# Mutating a minibinder against NADH dehydrogenase assembly factor 3

Target sequence: MLSLGKTYNLTTELAIFKKHQRMKLHPDASNAYAIQSYSDEGVVVNGISQICPLLLCSVQGPQKWSADSFENLSQASFDELLPFGPELVLFGSGKRIRFPSPKLIQGLIHKRIGVETMDNGAACRTFNVLAGEGRHVVLALIPHQD

Starting binder sequence: MSEYEKIKRAFIKIYKEKGEDDAINFRAEIRFEQMIPYIETEEEREELAEYIEFQMKILIRIIR

The target is NADH dehydrogenase [ubiquinone] 1 alpha subcomplex assembly factor 3 from Comamonadaceae. The site centres on a strand carrying target V115 and E116, flanked by hydrophobic residues (F99, I105, I109, L130) and charged ones (E87, K103, R125, R135). The binder, 64 residues in three helices, reaches target E116 from every helix, through Y4, R31 and Q55.

Every structure and every gain, loss or tie described here is computed rather than measured. Each step mutates the parent sequence, meaning the best binder so far. Residues belong to the binder unless marked as the target's.

## Step 1: K8M, R31K, F54L

K8 has no stable target contact, R31 lies against target F99 and salt-bridges target E116, and F54 rests on target R112 and I113. With these mutations, the binder ends up with far better predicted binding and becomes the parent sequence.

K31 keeps the salt bridge and adds a hydrogen bond to the target V115 backbone, while M8 and L54 only graze the target. The binder shifts, bringing I58 onto target R112 and G114. Smaller side chains may let it settle against the strand, though no single mutation can be credited.

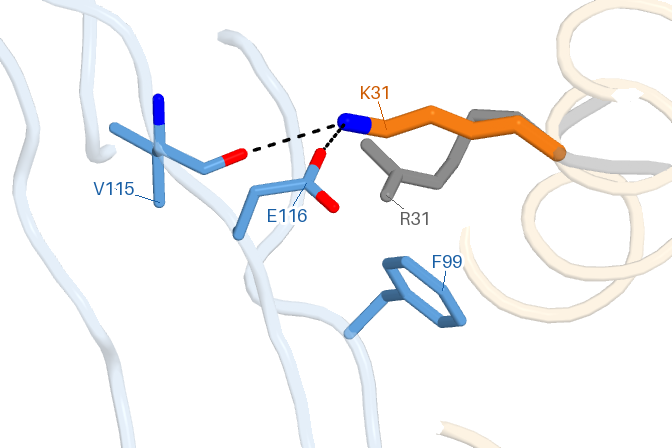
R31K beside target F99, V115 and E116 (blue), with the old side chain gray, the new one orange and the old binder overlaid on the new pose. Throughout, dashed lines are the polar contacts of just the one model drawn; the description keeps to bonds found in a majority of the models.

## Step 2: Y38E, E40N

Y38 sits against target F70, R98 and F99, and E40 brushes target S101. Against the parent sequence, the pair is predicted to lose heavily on binding and is dropped.

Neither new residue holds a contact, and I39 leaves target P102. Glutamate is probably a poor substitute for a ring beside two phenylalanines.

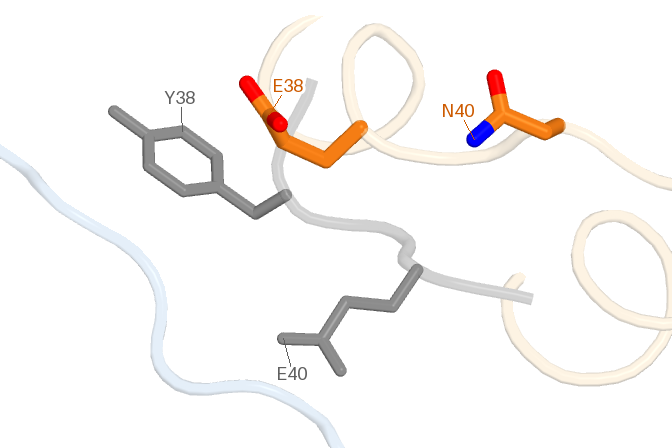
Y38E and E40N, with the old binder overlaid on the new pose and no target residue near enough to draw.

## Step 3: E3M, I58T, I62W

E3 touches target I97, and I58 touches target R112 and G114. I62 nestles among target E87, L88, L130 and R135, its backbone hydrogen-bonding to the last. The model estimates that these mutations sharply diminish binding, so the parent stays.

M3 and T58 disengage, while W62 keeps its neighbours but loses the hydrogen bond. Tryptophan may be too bulky to seat helix 3 as before.

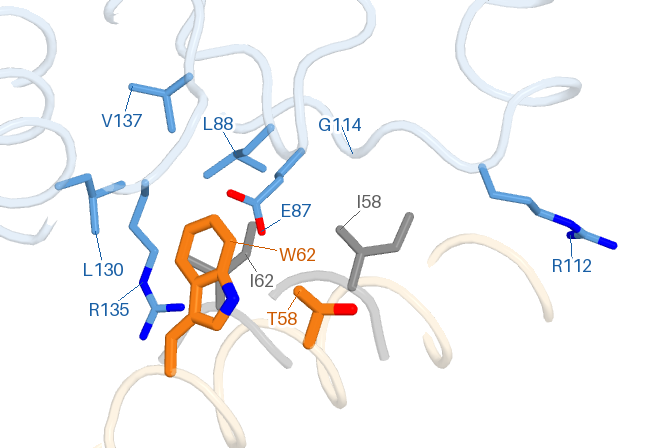
I62W and I58T with target E87, L88, R112, G114, L130 and R135.

## Step 4: S2W, I30F, R64D

S2 hydrogen-bonds to target D119, the R64 backbone does so to target R135, and I30 has no lasting partner. This variant ends up binding far worse in the prediction and is set aside.

W2 meets target R125 and F30 meets target F99, but both hydrogen bonds vanish and the binder moves. The added aromatic packing apparently fails to repay those losses.

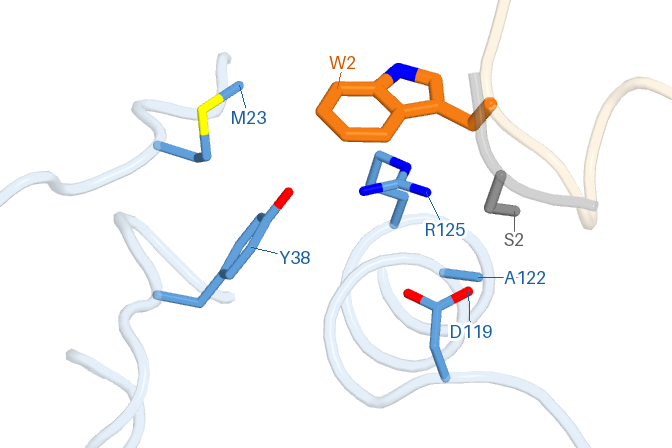
S2W near target D119, A122 and R125.

## Step 5: Y4W, I58F

Y4 hydrogen-bonds to target E116 and also lies against target M118 and A122, while I58 contacts target R112 and G114. Compared with the parent sequence, the pair loses badly on modelled binding and is discarded.

The variant cannot be placed reliably, so its contacts are unknown. Enlarging two interface residues may crowd the fit.

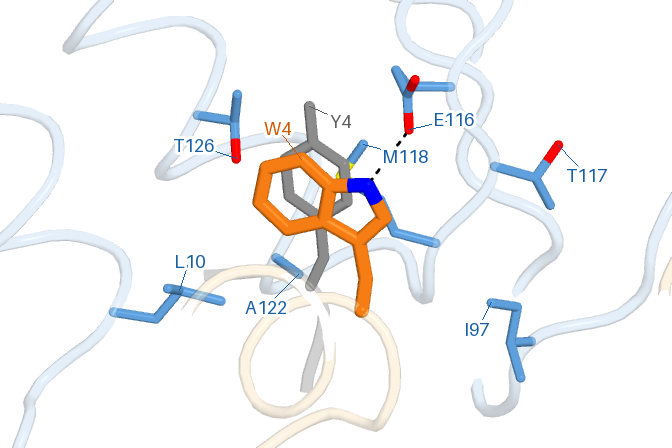
Y4W among target I97, E116, M118 and A122.

## Step 6: M1F, R9M

M1 grazes target L14, and R9 touches target T11. The estimate is that these mutations greatly weaken binding, and neither is kept.

F1 reaches target I16, F17 and H20, and M9 also meets that histidine. Meanwhile Y38 leaves target F70 and I58 leaves target R112. Contacts with the target's N-terminal stretch seem not to compensate for disturbing the main site.

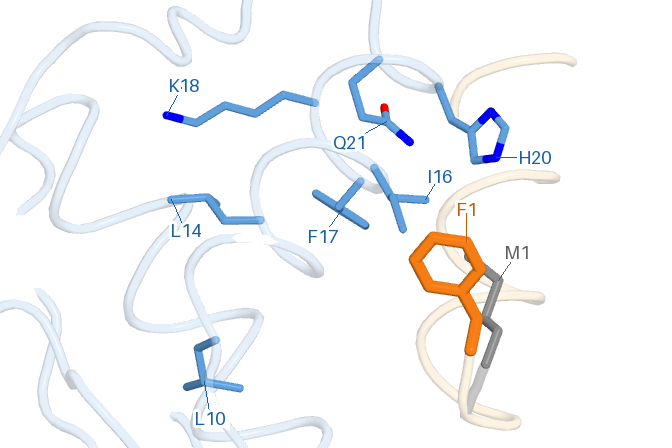
M1F near target L14, I16, F17 and H20.

## Step 7: S2D, I12E

S2 hydrogen-bonds to target D119, whereas I12 makes no regular target contact. With this pair, predicted binding ends up much worse, and the parent is retained.

No dependable pose emerges. D2 could repel target D119, and a charge at position 12 could unsettle the binder's own fold.

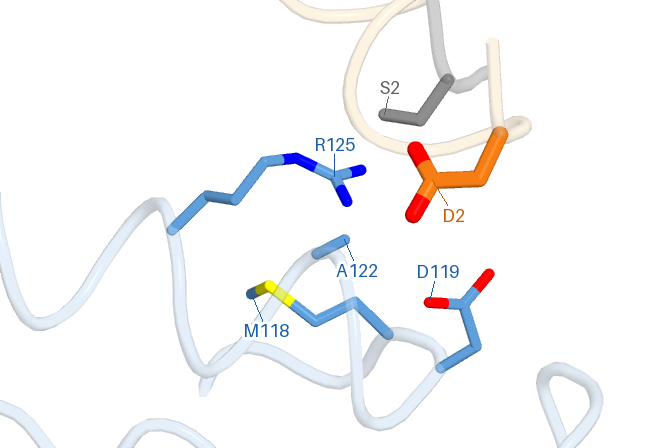
S2D near target M118, D119, A122 and R125.

## Step 8: Y4L, A10Y

Y4 engages target E116, M118 and A122, while A10 has no stable partner on the target. The parent sequence is expected to beat this variant on binding by a wide margin, and it stays.

The binder's placement is uncertain. Leucine cannot supply tyrosine's hydrogen bond, which may matter, although A10Y could also contribute.

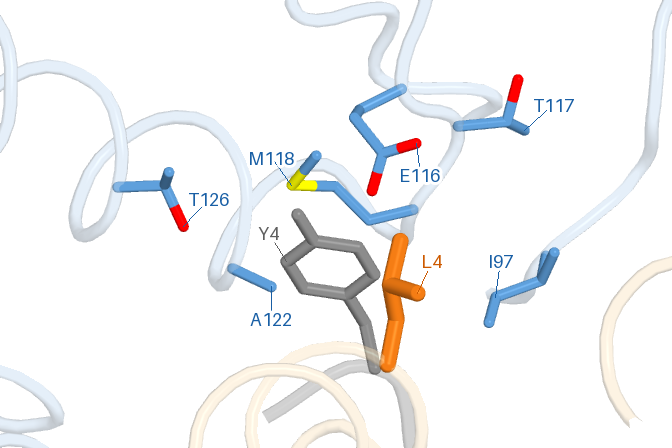
Y4L overlaid on the earlier pose, near target E116, M118 and A122.

## Step 9: Y4W, R9K, R64Q

Y4 bonds to target E116, R9 touches target T11, and the R64 backbone bonds to target R135. The model puts binding far lower with these mutations, so they are dropped.

W4 retains the hydrogen bond and its contact with target M118, but no longer packs against target E116 or A122. K9 and Q64 disengage. Tyrosine's shape may count alongside its hydrogen bond, though the other losses cloud that reading.

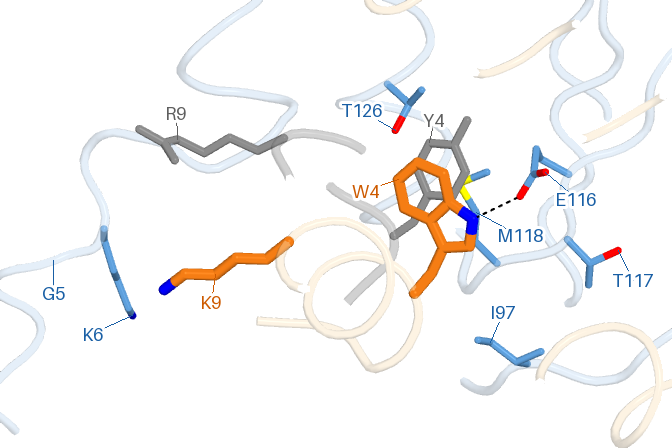
Y4W and R9K with target K6, I97, E116 and M118.

## Step 10: K31I, I62V

K31 bonds to target E116 and the target V115 backbone, and I62 sits among target E87, L88, L130 and R135. As for this pair, the binder is predicted to bind about as well as before, so the parent is unchanged.

V62 preserves isoleucine's contacts, including the backbone hydrogen bond, suggesting that a compact branched residue suffices. I31 trades polar bonds for packing against target F99 in a shifted pose, so lysine appears replaceable in this combination.

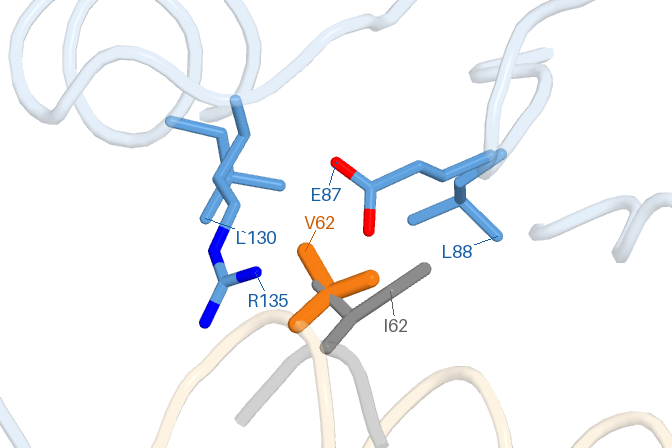
I62V among target E87, L88, L130 and R135.

## Step 11: Y4R, Q55L, I62M

Y4 bonds to target E116, Q55 touches target G114 and bonds to the target V115 backbone, and I62 covers the patch around target L88. Against the parent sequence, the trio falls far behind on computed binding and is rejected.

There is no trustworthy pose to explain this. Losing Y4 is a plausible cause, given steps 5, 8 and 9, but is not isolated.

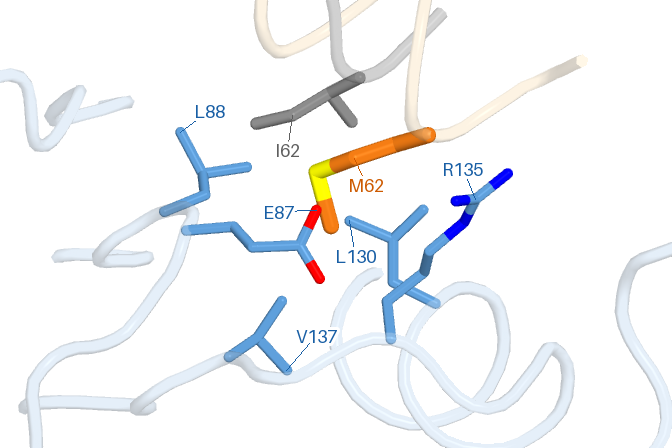
I62M near target E87, L88, L130 and R135.

## Step 12: K6E, K16Y, L59E

Neither lysine holds on to the target, while L59 leans on target E116. By the model's estimate, these mutations cut binding steeply, and none carries forward.

The complex has no well-defined arrangement. E59 would put a negative charge beside target E116, making repulsion a reasonable guess.

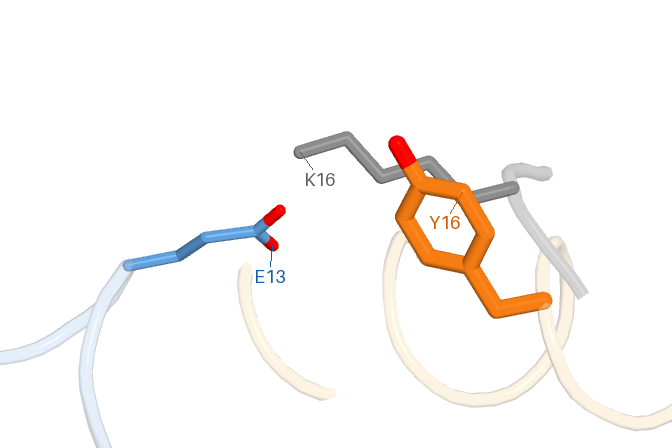
K16Y overlaid on the earlier pose, near target E13.

## Step 13: I58N, I62W

I58 rests on target R112 and G114, and I62 on target E87, L88, L130 and R135. The mutated binder ends up far weaker in predicted binding and is not adopted.

N58 loses contact, and W62 keeps only target L130 and R135, without the hydrogen bond. As in step 3, a polar residue at 58 combined with a bulky one at 62 seems to unseat helix 3.

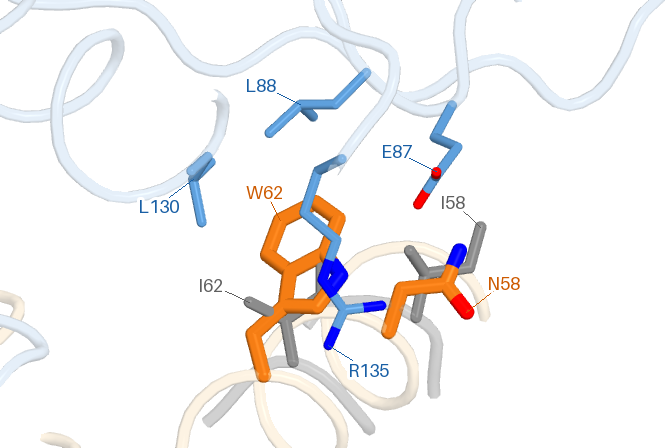
I62W and I58N with target E87, L88, L130 and R135, the old binder overlaid on the new pose.

## Step 14: M1K, E29L

M1 brushes target L14, and E29 has no persistent target contact. Set against the parent sequence, the pair is a large predicted loss on binding and is left behind.

K1 still brushes target L14, and L29 stays unengaged. The binder shifts, taking Y38 off target F70 and R98, but the mutated residues' contacts do not explain why.

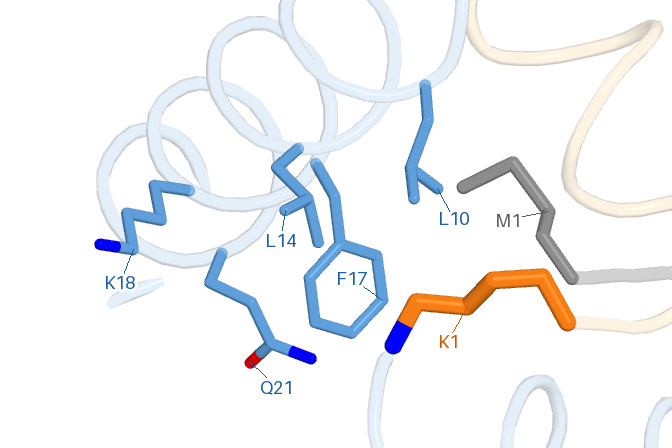
M1K near target L10, L14, F17 and K18.

## Step 15: E29D, L59G

E29 lacks a target partner, and L59 lies against target E116. The model estimates much diminished binding, so the parent stands.

No reliable pose is found. Glycine removes leucine's packing surface and tends to destabilize helices, either of which could contribute.

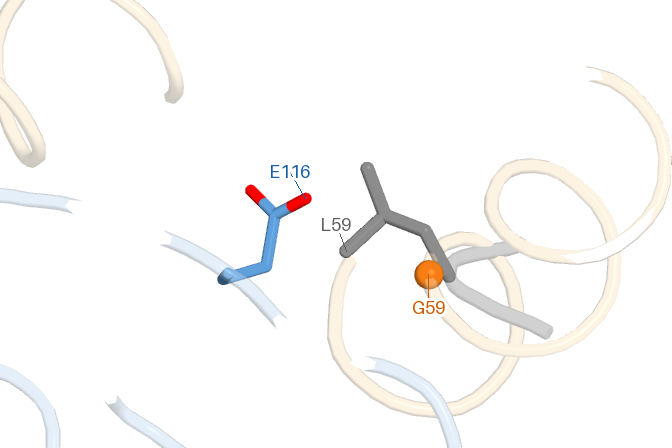
L59G overlaid on the earlier pose, beside target E116.

## Step 16: S2I, I62K

S2 bonds to target D119, and I62 sits between target E87, L88, L130 and R135. With these two, binding is expected to end up far worse, and both are discarded.

The binding geometry is unresolved. Isoleucine lacks serine's hydroxyl, and lysine would bring charge next to two target leucines and an arginine, probably an unfavorable setting.

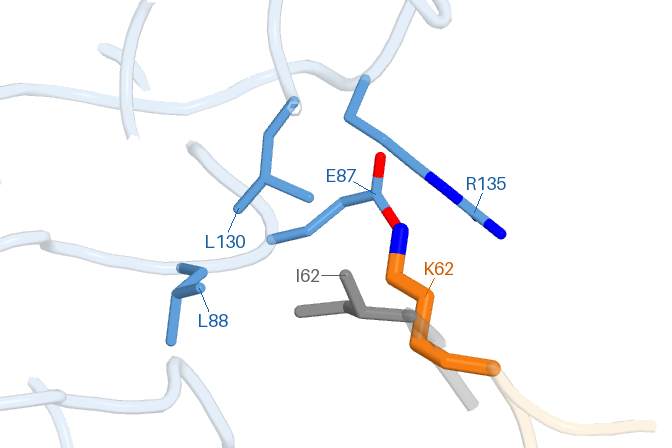
I62K overlaid on the earlier pose, among target E87, L88, L130 and R135.

## Step 17: E20K, Q55V

E20 has no stable target contact, while Q55 touches target G114 and hydrogen-bonds to the target V115 backbone. Against the parent sequence, the pair wins on predicted binding, and this variant becomes the new parent.

K20 remains unengaged, and V55 only skims target G114, V115 and E116. Y51 now bonds to the target V115 backbone, L54 meets target R112, and I58 moves from there to target L88, although S2 and E3 lose their partners. Valine may make room for its neighbours, but a longer-range charge effect from K20 cannot be excluded.

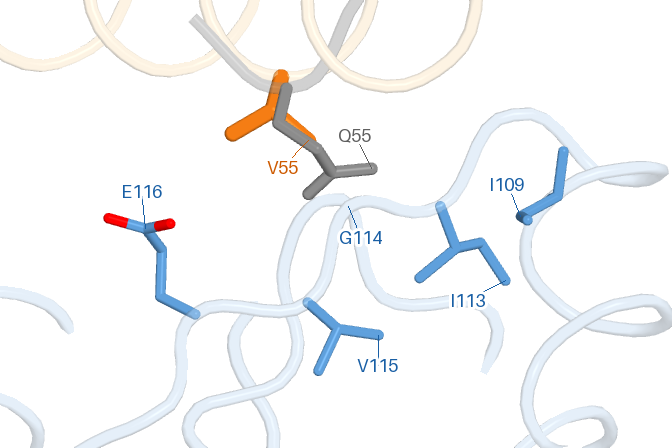
Q55V beside target I109, G114, V115 and E116.

## Step 18: R27V, E44Q, Y51M

R27 salt-bridges target E116, and E44 grazes target K103. Y51 lies on target I105 and I109 while bonding to the target V115 backbone. The model estimates that the trio strongly reduces binding, so it is dropped.

The variant cannot be positioned with confidence. Valine cannot form the salt bridge, nor methionine replace tyrosine's hydroxyl, so two links to the strand are probably lost together.

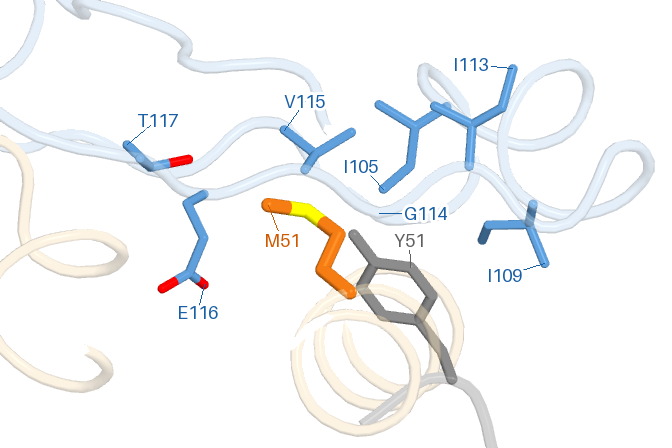
Y51M overlaid on the earlier pose, near target I105, I109 and V115.

## Step 19: R27Y, I36K

R27 pairs with target E116, and I36 has no lasting target contact. As for these mutations, the binder ends up with far poorer modelled binding, and the parent remains.

Y27 hydrogen-bonds to target E116 but offers no countercharge. The binder shifts, and K31 loses its bond to the target V115 backbone. The missing charge may be responsible, or K36 may disturb the binder's own packing.

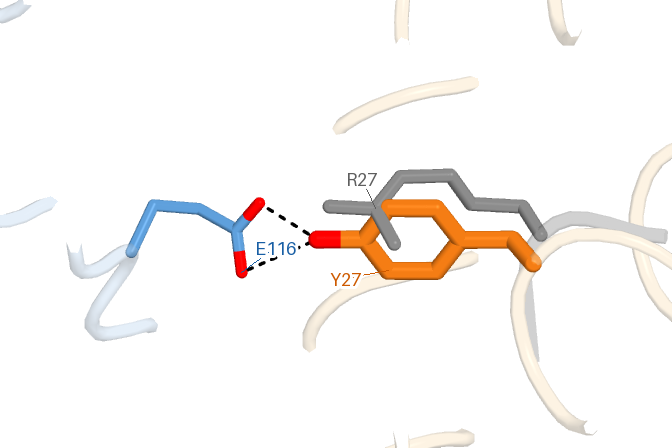
R27Y beside target E116.

## The final design

The best design comes from step 17 and carries K8M, E20K, R31K, F54L and Q55V. Its pose is confidently modelled, and it is predicted to bind far better than the starting binder.

Final sequence: MSEYEKIMRAFIKIYKEKGKDDAINFRAEIKFEQMIPYIETEEEREELAEYIELVMKILIRIIR

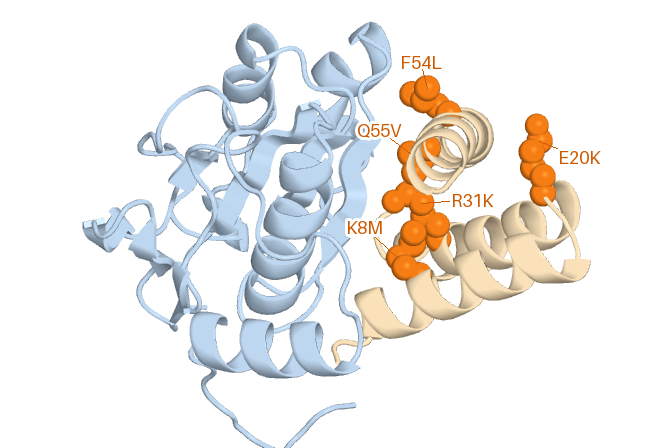
The whole final complex, with the target pale blue, the binder pale orange and side chains that differ from the start as orange spheres.

## What this target wants from a binder

The predictions favor surrounding target E116 with a tyrosine at position 4, positive side chains at 27 and 31, and a leucine at 59. K31 and Y51 also hydrogen-bond to the target V115 backbone, although isoleucine at 31 is tolerated alongside I62V.

Around that centre, the favored design packs Q34, M35 and aromatic Y38 against target F99, I39 against target P102, and Y51 against target I105 and I109. Helix 3 does best with modest aliphatic residues: L54, V55, I58, and isoleucine or valine at 62. Salt bridges from E5 to target R125 and from R61 to target E87 line the edges.

The predictions disfavor variants that replace Y4, R27, Y38 or Y51, put polar or aromatic residues at 58, place large or charged ones at 62, or introduce glycine at 59. The same goes for acids beside target E116 or D119 and extra aromatic bulk at the binder's N-terminus. Because every step combines mutations, these preferences for individual positions remain inferences.